Biochemist: What is the target, and where does the binder sit?

Structural biologist: It is a CRISPR-associated protein from Bacillota, or possibly one domain of it. The site is mostly helical, mixing charged and nonpolar side chains. All the structures and binding effects here are computed predictions, not laboratory measurements.

Biochemist: The target sequence is: MFINFSNHPSDAWGEVQLNAAMEYGDVMDVPFPAVNPYADKEEIHKVCDKYVAQIMNLNPSCVLCQGEFCVAYGVISALKKLGVKVVAACSERKSAERKVDDKIEKVSIFTFVQFREYE

The starting design, a 94-residue minibinder, is: GEKMTDEEAKEIKKKFKEFAKKKKYKITIKEFNLPYSRILAVTLTPNISKKEMKKELEKLLKDNFGLKSEDDGDDNFLLEKPGKPFYVIVYINK

Modelled complex:
């Protein structure tokens, strides 16, 4: 099973990204939590261990992990020690222009490139 | 904070197994001894609606364990003792 531990729901993924994930198995979303910026170390440890257990209970073959840096680092570290492949989604940012009320606005378009494994 | 002991884990597993047997639910229990905590992952497969099973579980958890529960979504409960790094995740399957 491919576990999407991020805030980008798999329903919003383009076909290239979805197909890349499905090479590992069926995709399941585990939304990345909002992390309290006032949380102390013990609270962060609790959040990390809770999500590691939830993810491991789903028998992952690969985990996409992206979110708040301290929780993400703790979860990545624990999963890798458990022998689980953990990846990030790499995207290319491109600028585009659109016309709004006779003005040109600059917008960013993000295109998935690959999953890259954390070491 | 002290992790859940082997005796505490055994007692919690026994109570969930007795509950599942009485209600004729399927049960699977996995244990994780993680860097900061010890976790029991209890997966229950109901023979009634998920909504009805969730109501029964909420009563069981209040009446029998002295654990604080957090609603983790439609299919999950998180149970903890305040001030201790041990948790029971209750997953309602199907």

How do they meet?

Structural biologist: Binder strand residues F32, L34 and I39 cover target D49, V52, A53 and M56. Binder Y36 and S37 make backbone hydrogen bonds to D49, while binder K30 reaches target N57 and N59. Each candidate is compared with the template, the best design so far.

Biochemist: The first candidate combines F32→E, L34→F, A41→S and L78→H. On the target, F32 touches A53 and M56, L34 touches D49, V52 and A53, A41 grazes N57, and L78 meets K50. What happens?

Structural biologist: It is predicted to bind far worse, with no reliable placement. Charge or extra bulk against the nonpolar patch may be responsible, but the edits cannot be separated.

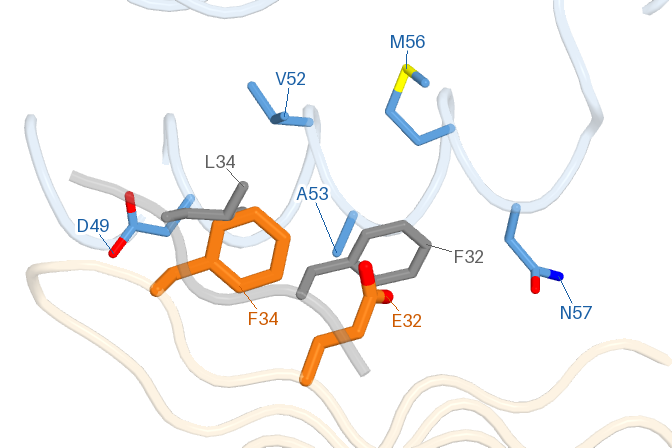
Binder edits L34→F and F32→E near target D49, V52, A53 and M56, with old side chains gray, new ones orange and target residues blue. Dashes in these pictures mark polar contacts in a single prediction; only those that persist from model to model count as bonds in the text.

Biochemist: What about Y36→S? This loop tyrosine lies against target H45 and D49.

Structural biologist: The edit is predicted to impair binding greatly, and the complex becomes uncertain. Serine probably cannot replace the ring's packing.

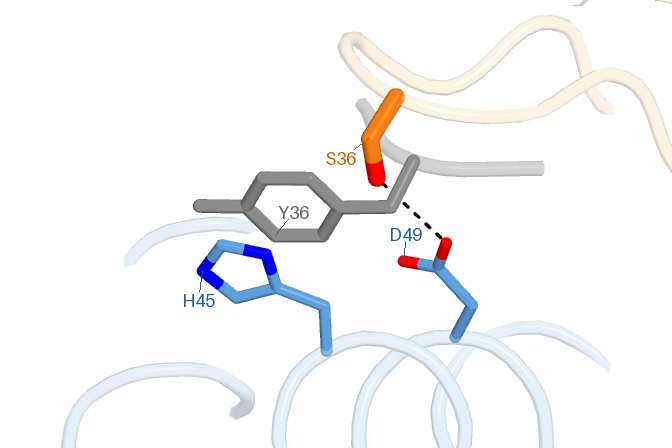
Y36→S beside target H45 and D49.

Biochemist: And Y36→N, at the same contacts?

Structural biologist: That candidate is predicted to bind worse, again without a dependable pose. A short amide seems a poor substitute for the ring.

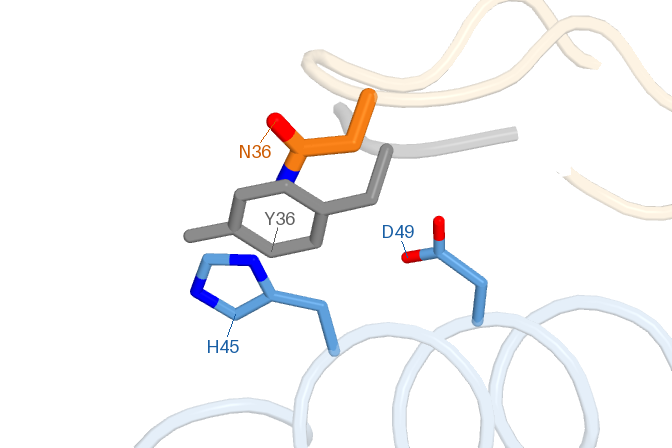
Y36→N beside target H45 and D49.

Biochemist: Next come E31→D, S37→L, I39→V and G73→E. S37 hydrogen-bonds to target D49, I39 touches D49 and A53, and the others lack stable contacts.

Structural biologist: Together they are predicted to improve binding, and this becomes the template. The binder shifts: L37 keeps the backbone bond to D49 and also meets target K50, while V39 touches only A53. Binder Y36 gains a hydrogen bond to H45, and binder E80 loses its salt bridge to target K46. Leucine may suit the hydrocarbon stem of K50, though no edit is isolated.

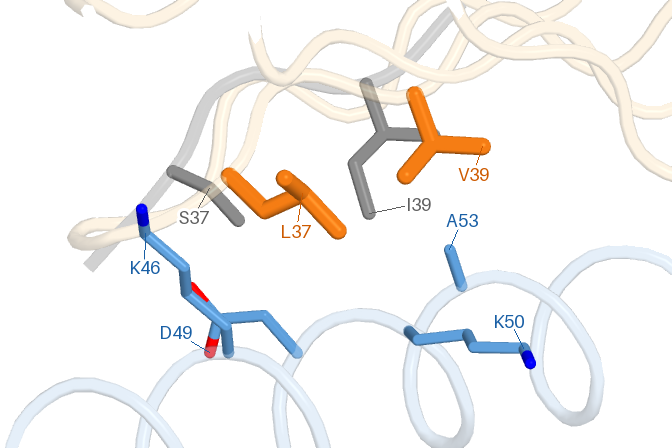
S37→L and I39→V with target K46, D49, K50 and A53.

Biochemist: With Y36 now bonded to target H45 as well as D49, what does Y36→G do?

Structural biologist: It is predicted to impair binding severely, leaving no trustworthy pose. Glycine removes the side chain and may loosen the loop.

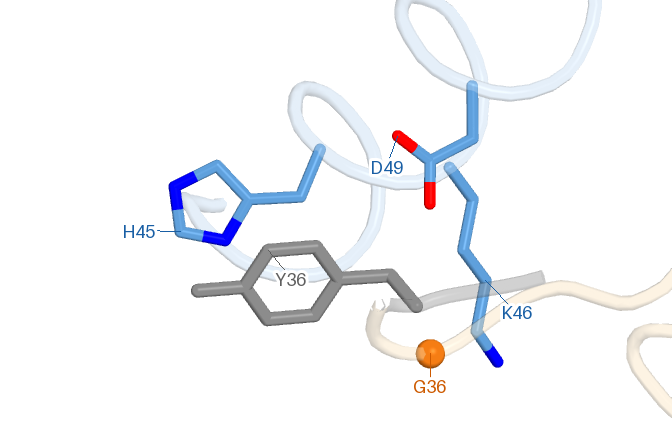
Y36→G laid onto the template's pose, near target H45, K46 and D49.

Biochemist: Binder loop residue L78 rests on target K50. How does L78→Y fare?

Structural biologist: Predicted binding is about the same, so the template stays. Y78 still meets K50, binder Y87 joins it, and Y36 loses its bond to H45. These changes may offset each other.

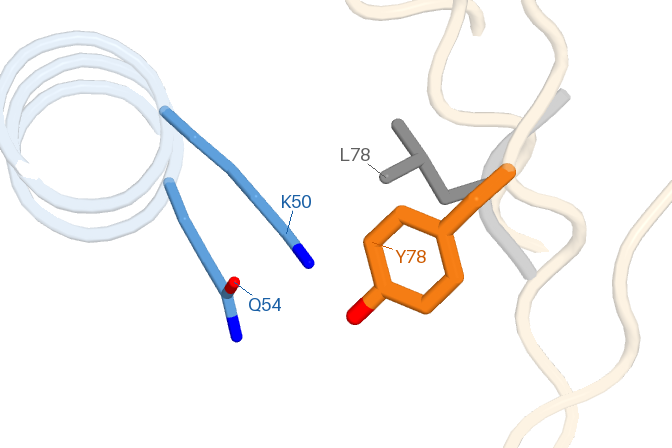
L78→Y near target K50 and Q54.

Biochemist: Then K30→N with Y36→H? K30 bonds to the backbone of target N57, and Y36 holds H45 and D49.

Structural biologist: This candidate is predicted to bind much worse and cannot be placed reliably. Losing tyrosine could suffice, given the earlier edits, but losing the lysine may contribute.

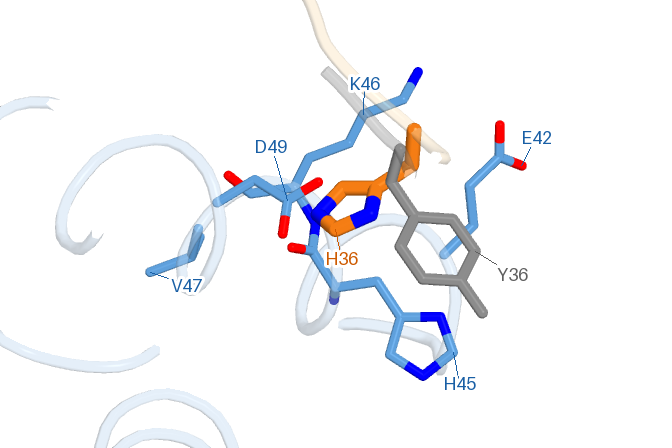
Y36→H laid onto the template's pose, near target H45, K46 and D49.

Biochemist: What if the leucine against target K50 turns polar, with L78→Q?

Structural biologist: Binding is predicted to be essentially unchanged, and the edit is not kept. Q78 packs against K50 and hydrogen-bonds to it, and binder Y87 also touches K50. The bond perhaps only replaces one to water.

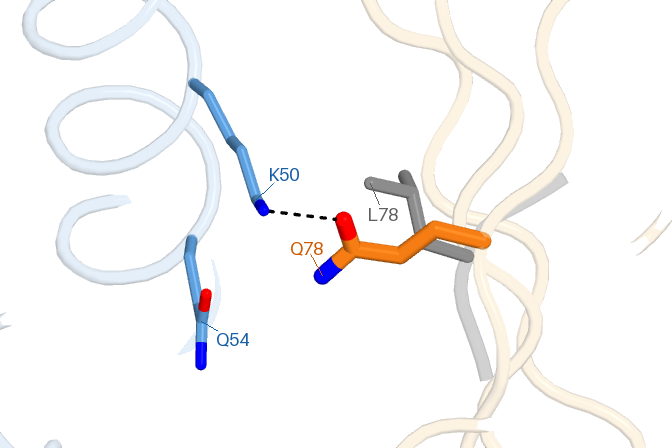
L78→Q near target K50 and Q54.

Biochemist: D75→V changes a residue in the binder's third strand with no lasting target contact. What follows?

Structural biologist: The candidate is predicted to bind better and becomes the template. V75 has no lasting contact either, and the Y36 bond to H45 and L78 packing against K50 disappear. Contacts do not explain the gain; valine's preference for strands might.

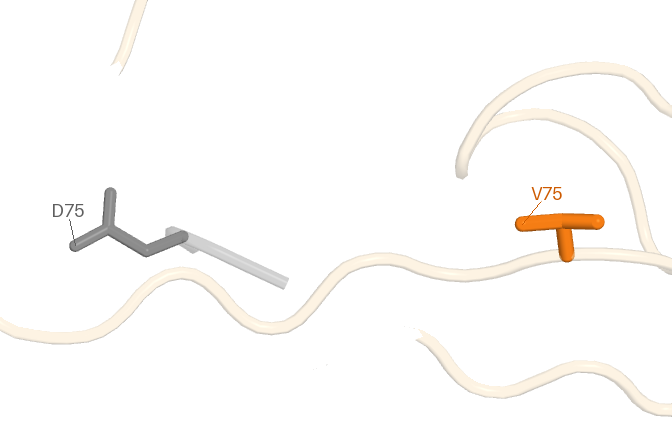
D75→V, with the old binder laid onto the new pose and no target residue close enough to draw.

Biochemist: Binder V39 sits against target A53. How about V39→Y?

Structural biologist: It is predicted to bind far worse, with no credible pose. Isoleucine and valine both fit here, so the ring probably needs more room than there is.

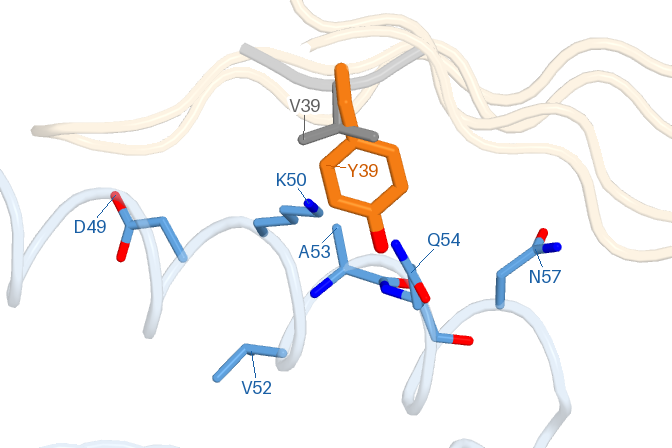
V39→Y laid onto the template's pose, near target K50, A53, Q54 and N57.

Biochemist: And L34→E, where the first-strand leucine covers target D49 and A53?

Structural biologist: That is predicted to impair binding sharply, and the placement becomes unreliable. Glutamate likely sacrifices nonpolar packing while bringing a like charge toward D49.

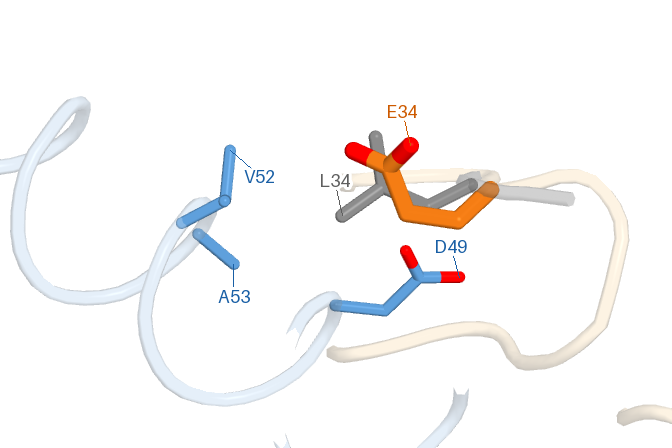
L34→E laid onto the template's pose, near target D49, V52 and A53.

Biochemist: P35→Y comes with N76→W. P35 only brushes target D49, and N76 only brushes Q54.

Structural biologist: The pair is predicted to impair binding greatly, with no clear arrangement emerging. Proline may shape the loop carrying Y36, or the large rings may crowd the interface; either edit could be responsible.

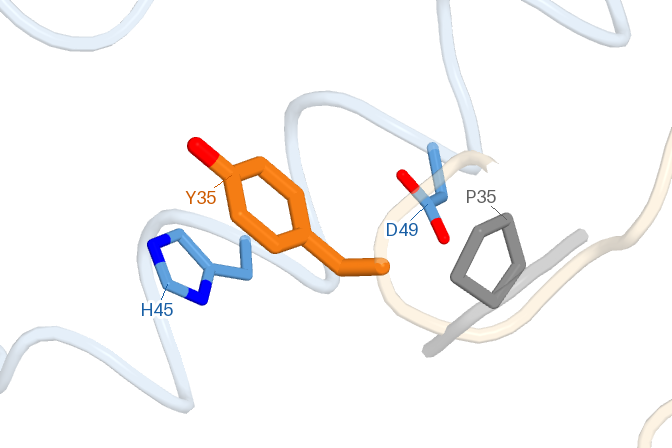
P35→Y near target H45 and D49.

Biochemist: Y36 now lies against target H45, K46 and D49. What does Y36→F do?

Structural biologist: The candidate is predicted to bind worse. F36 keeps those partners and the backbone bond to D49, so the contacts offer no explanation. The hydroxyl may suit these polar surroundings.

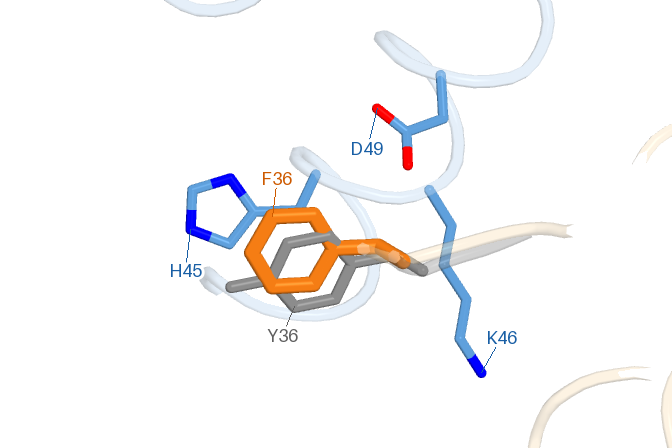
Y36→F with target H45, K46 and D49.

Biochemist: Next are E11→K in the binder's first helix and L79→P in a loop. Neither old residue steadily touches the target.

Structural biologist: They are predicted to improve binding, and both enter the template. Neither new residue makes steady contact, but binder D74 gains a salt bridge to target K50. Proline might reposition that region, or the added positive charge might help; their effects are not separated.

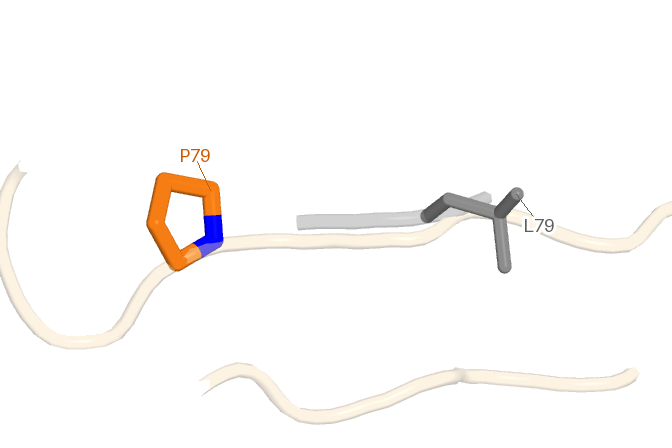
L79→P, with the old binder laid onto the new pose and no target residue close enough to draw.

Biochemist: In this template L78 touches target M28. What about L78→A?

Structural biologist: It is predicted to bind better, and the edit is kept. A78 has no stable target contact, so the cause is unclear. As tyrosine and glutamine make little difference on an earlier template, packing here seems dispensable.

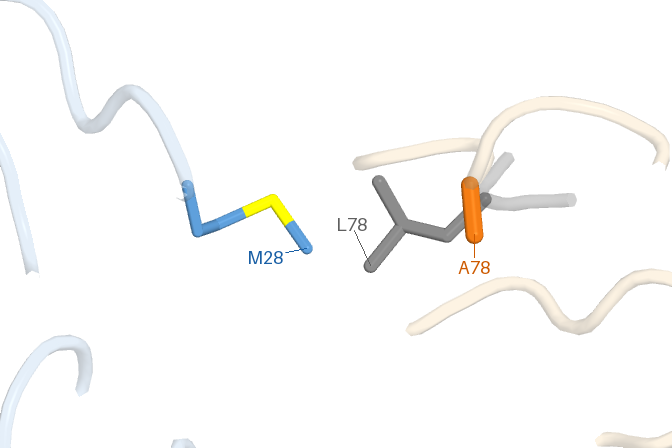
L78→A near target M28.

Biochemist: L34 now spans target D49, V52 and A53. And L34→V?

Structural biologist: This candidate is predicted to bind much worse. V34 reaches only D49, and binder L37 loses its backbone bond to D49, although binder N93 now meets K50. As with glutamate, losing leucine's nonpolar reach is the likely cost.

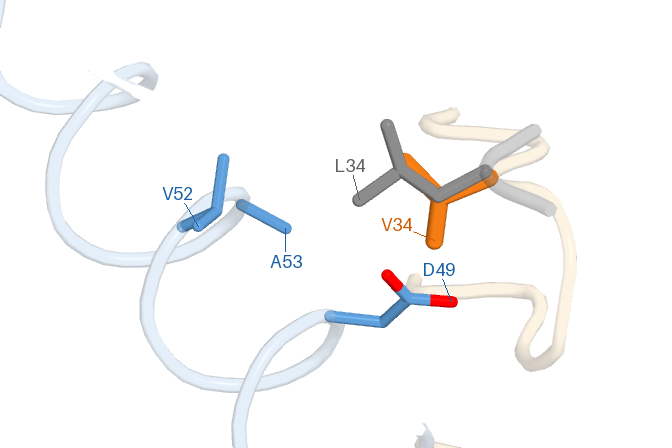
L34→V with target D49, V52 and A53.

Biochemist: What about Y36→Q, replacing the ring against target H45, K46 and D49?

Structural biologist: It is predicted to impair binding. Q36 still touches H45 and K46 and keeps the backbone bond to D49, but no longer packs against D49. Polarity without tyrosine's ring appears insufficient.

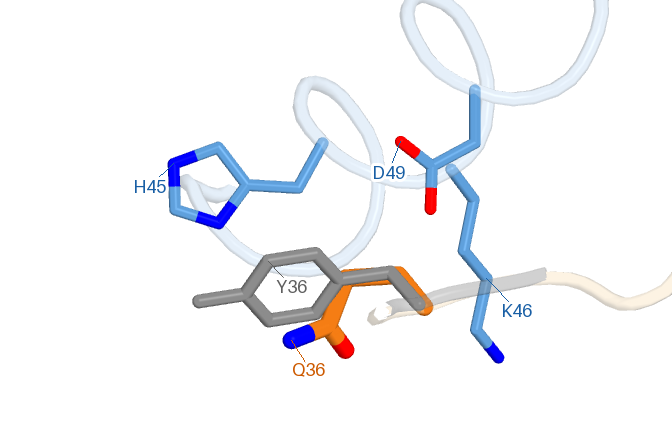
Y36→Q with target H45, K46 and D49.

Biochemist: Which design is best overall?

Structural biologist: The one carrying E11→K, E31→D, S37→L, I39→V, G73→E, D75→V, L78→A and L79→P. It is predicted to bind far better than the start, with a confidently modelled interface.

Its sequence is: GEKMTDEEAKKIKKKFKEFAKKKKYKITIKDFNLPYLRVLAVTLTPNISKKEMKKELEKLLKDNFGLKSEDDEDVNFAPEKPGKPFYVIVYINK

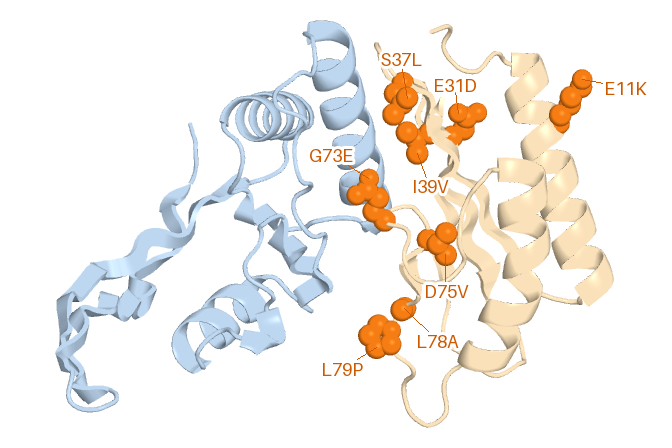
The final complex, with the target pale blue, the binder pale orange and side chains that differ from the start as orange spheres.

Biochemist: So what does this target want from a binder?

Structural biologist: The predictions favor a nonpolar strand surface over target V52, A53 and M56, made of binder F32, leucine at 34 and a compact residue at 39. They favor tyrosine at 36 against target H45, K46 and D49, with backbone bonds from binder 36 and 37 to D49. Around that core, binder L37 and the acidic E73 and D74 engage target K50, while binder K30, A41 and Y91 meet target N57, though their separate contributions are unknown. Away from direct contact, valine at binder 75 and alanine at 78 are favored. The predictions argue against replacing Y36, shortening L34 or making it acidic, and putting a large ring at 39.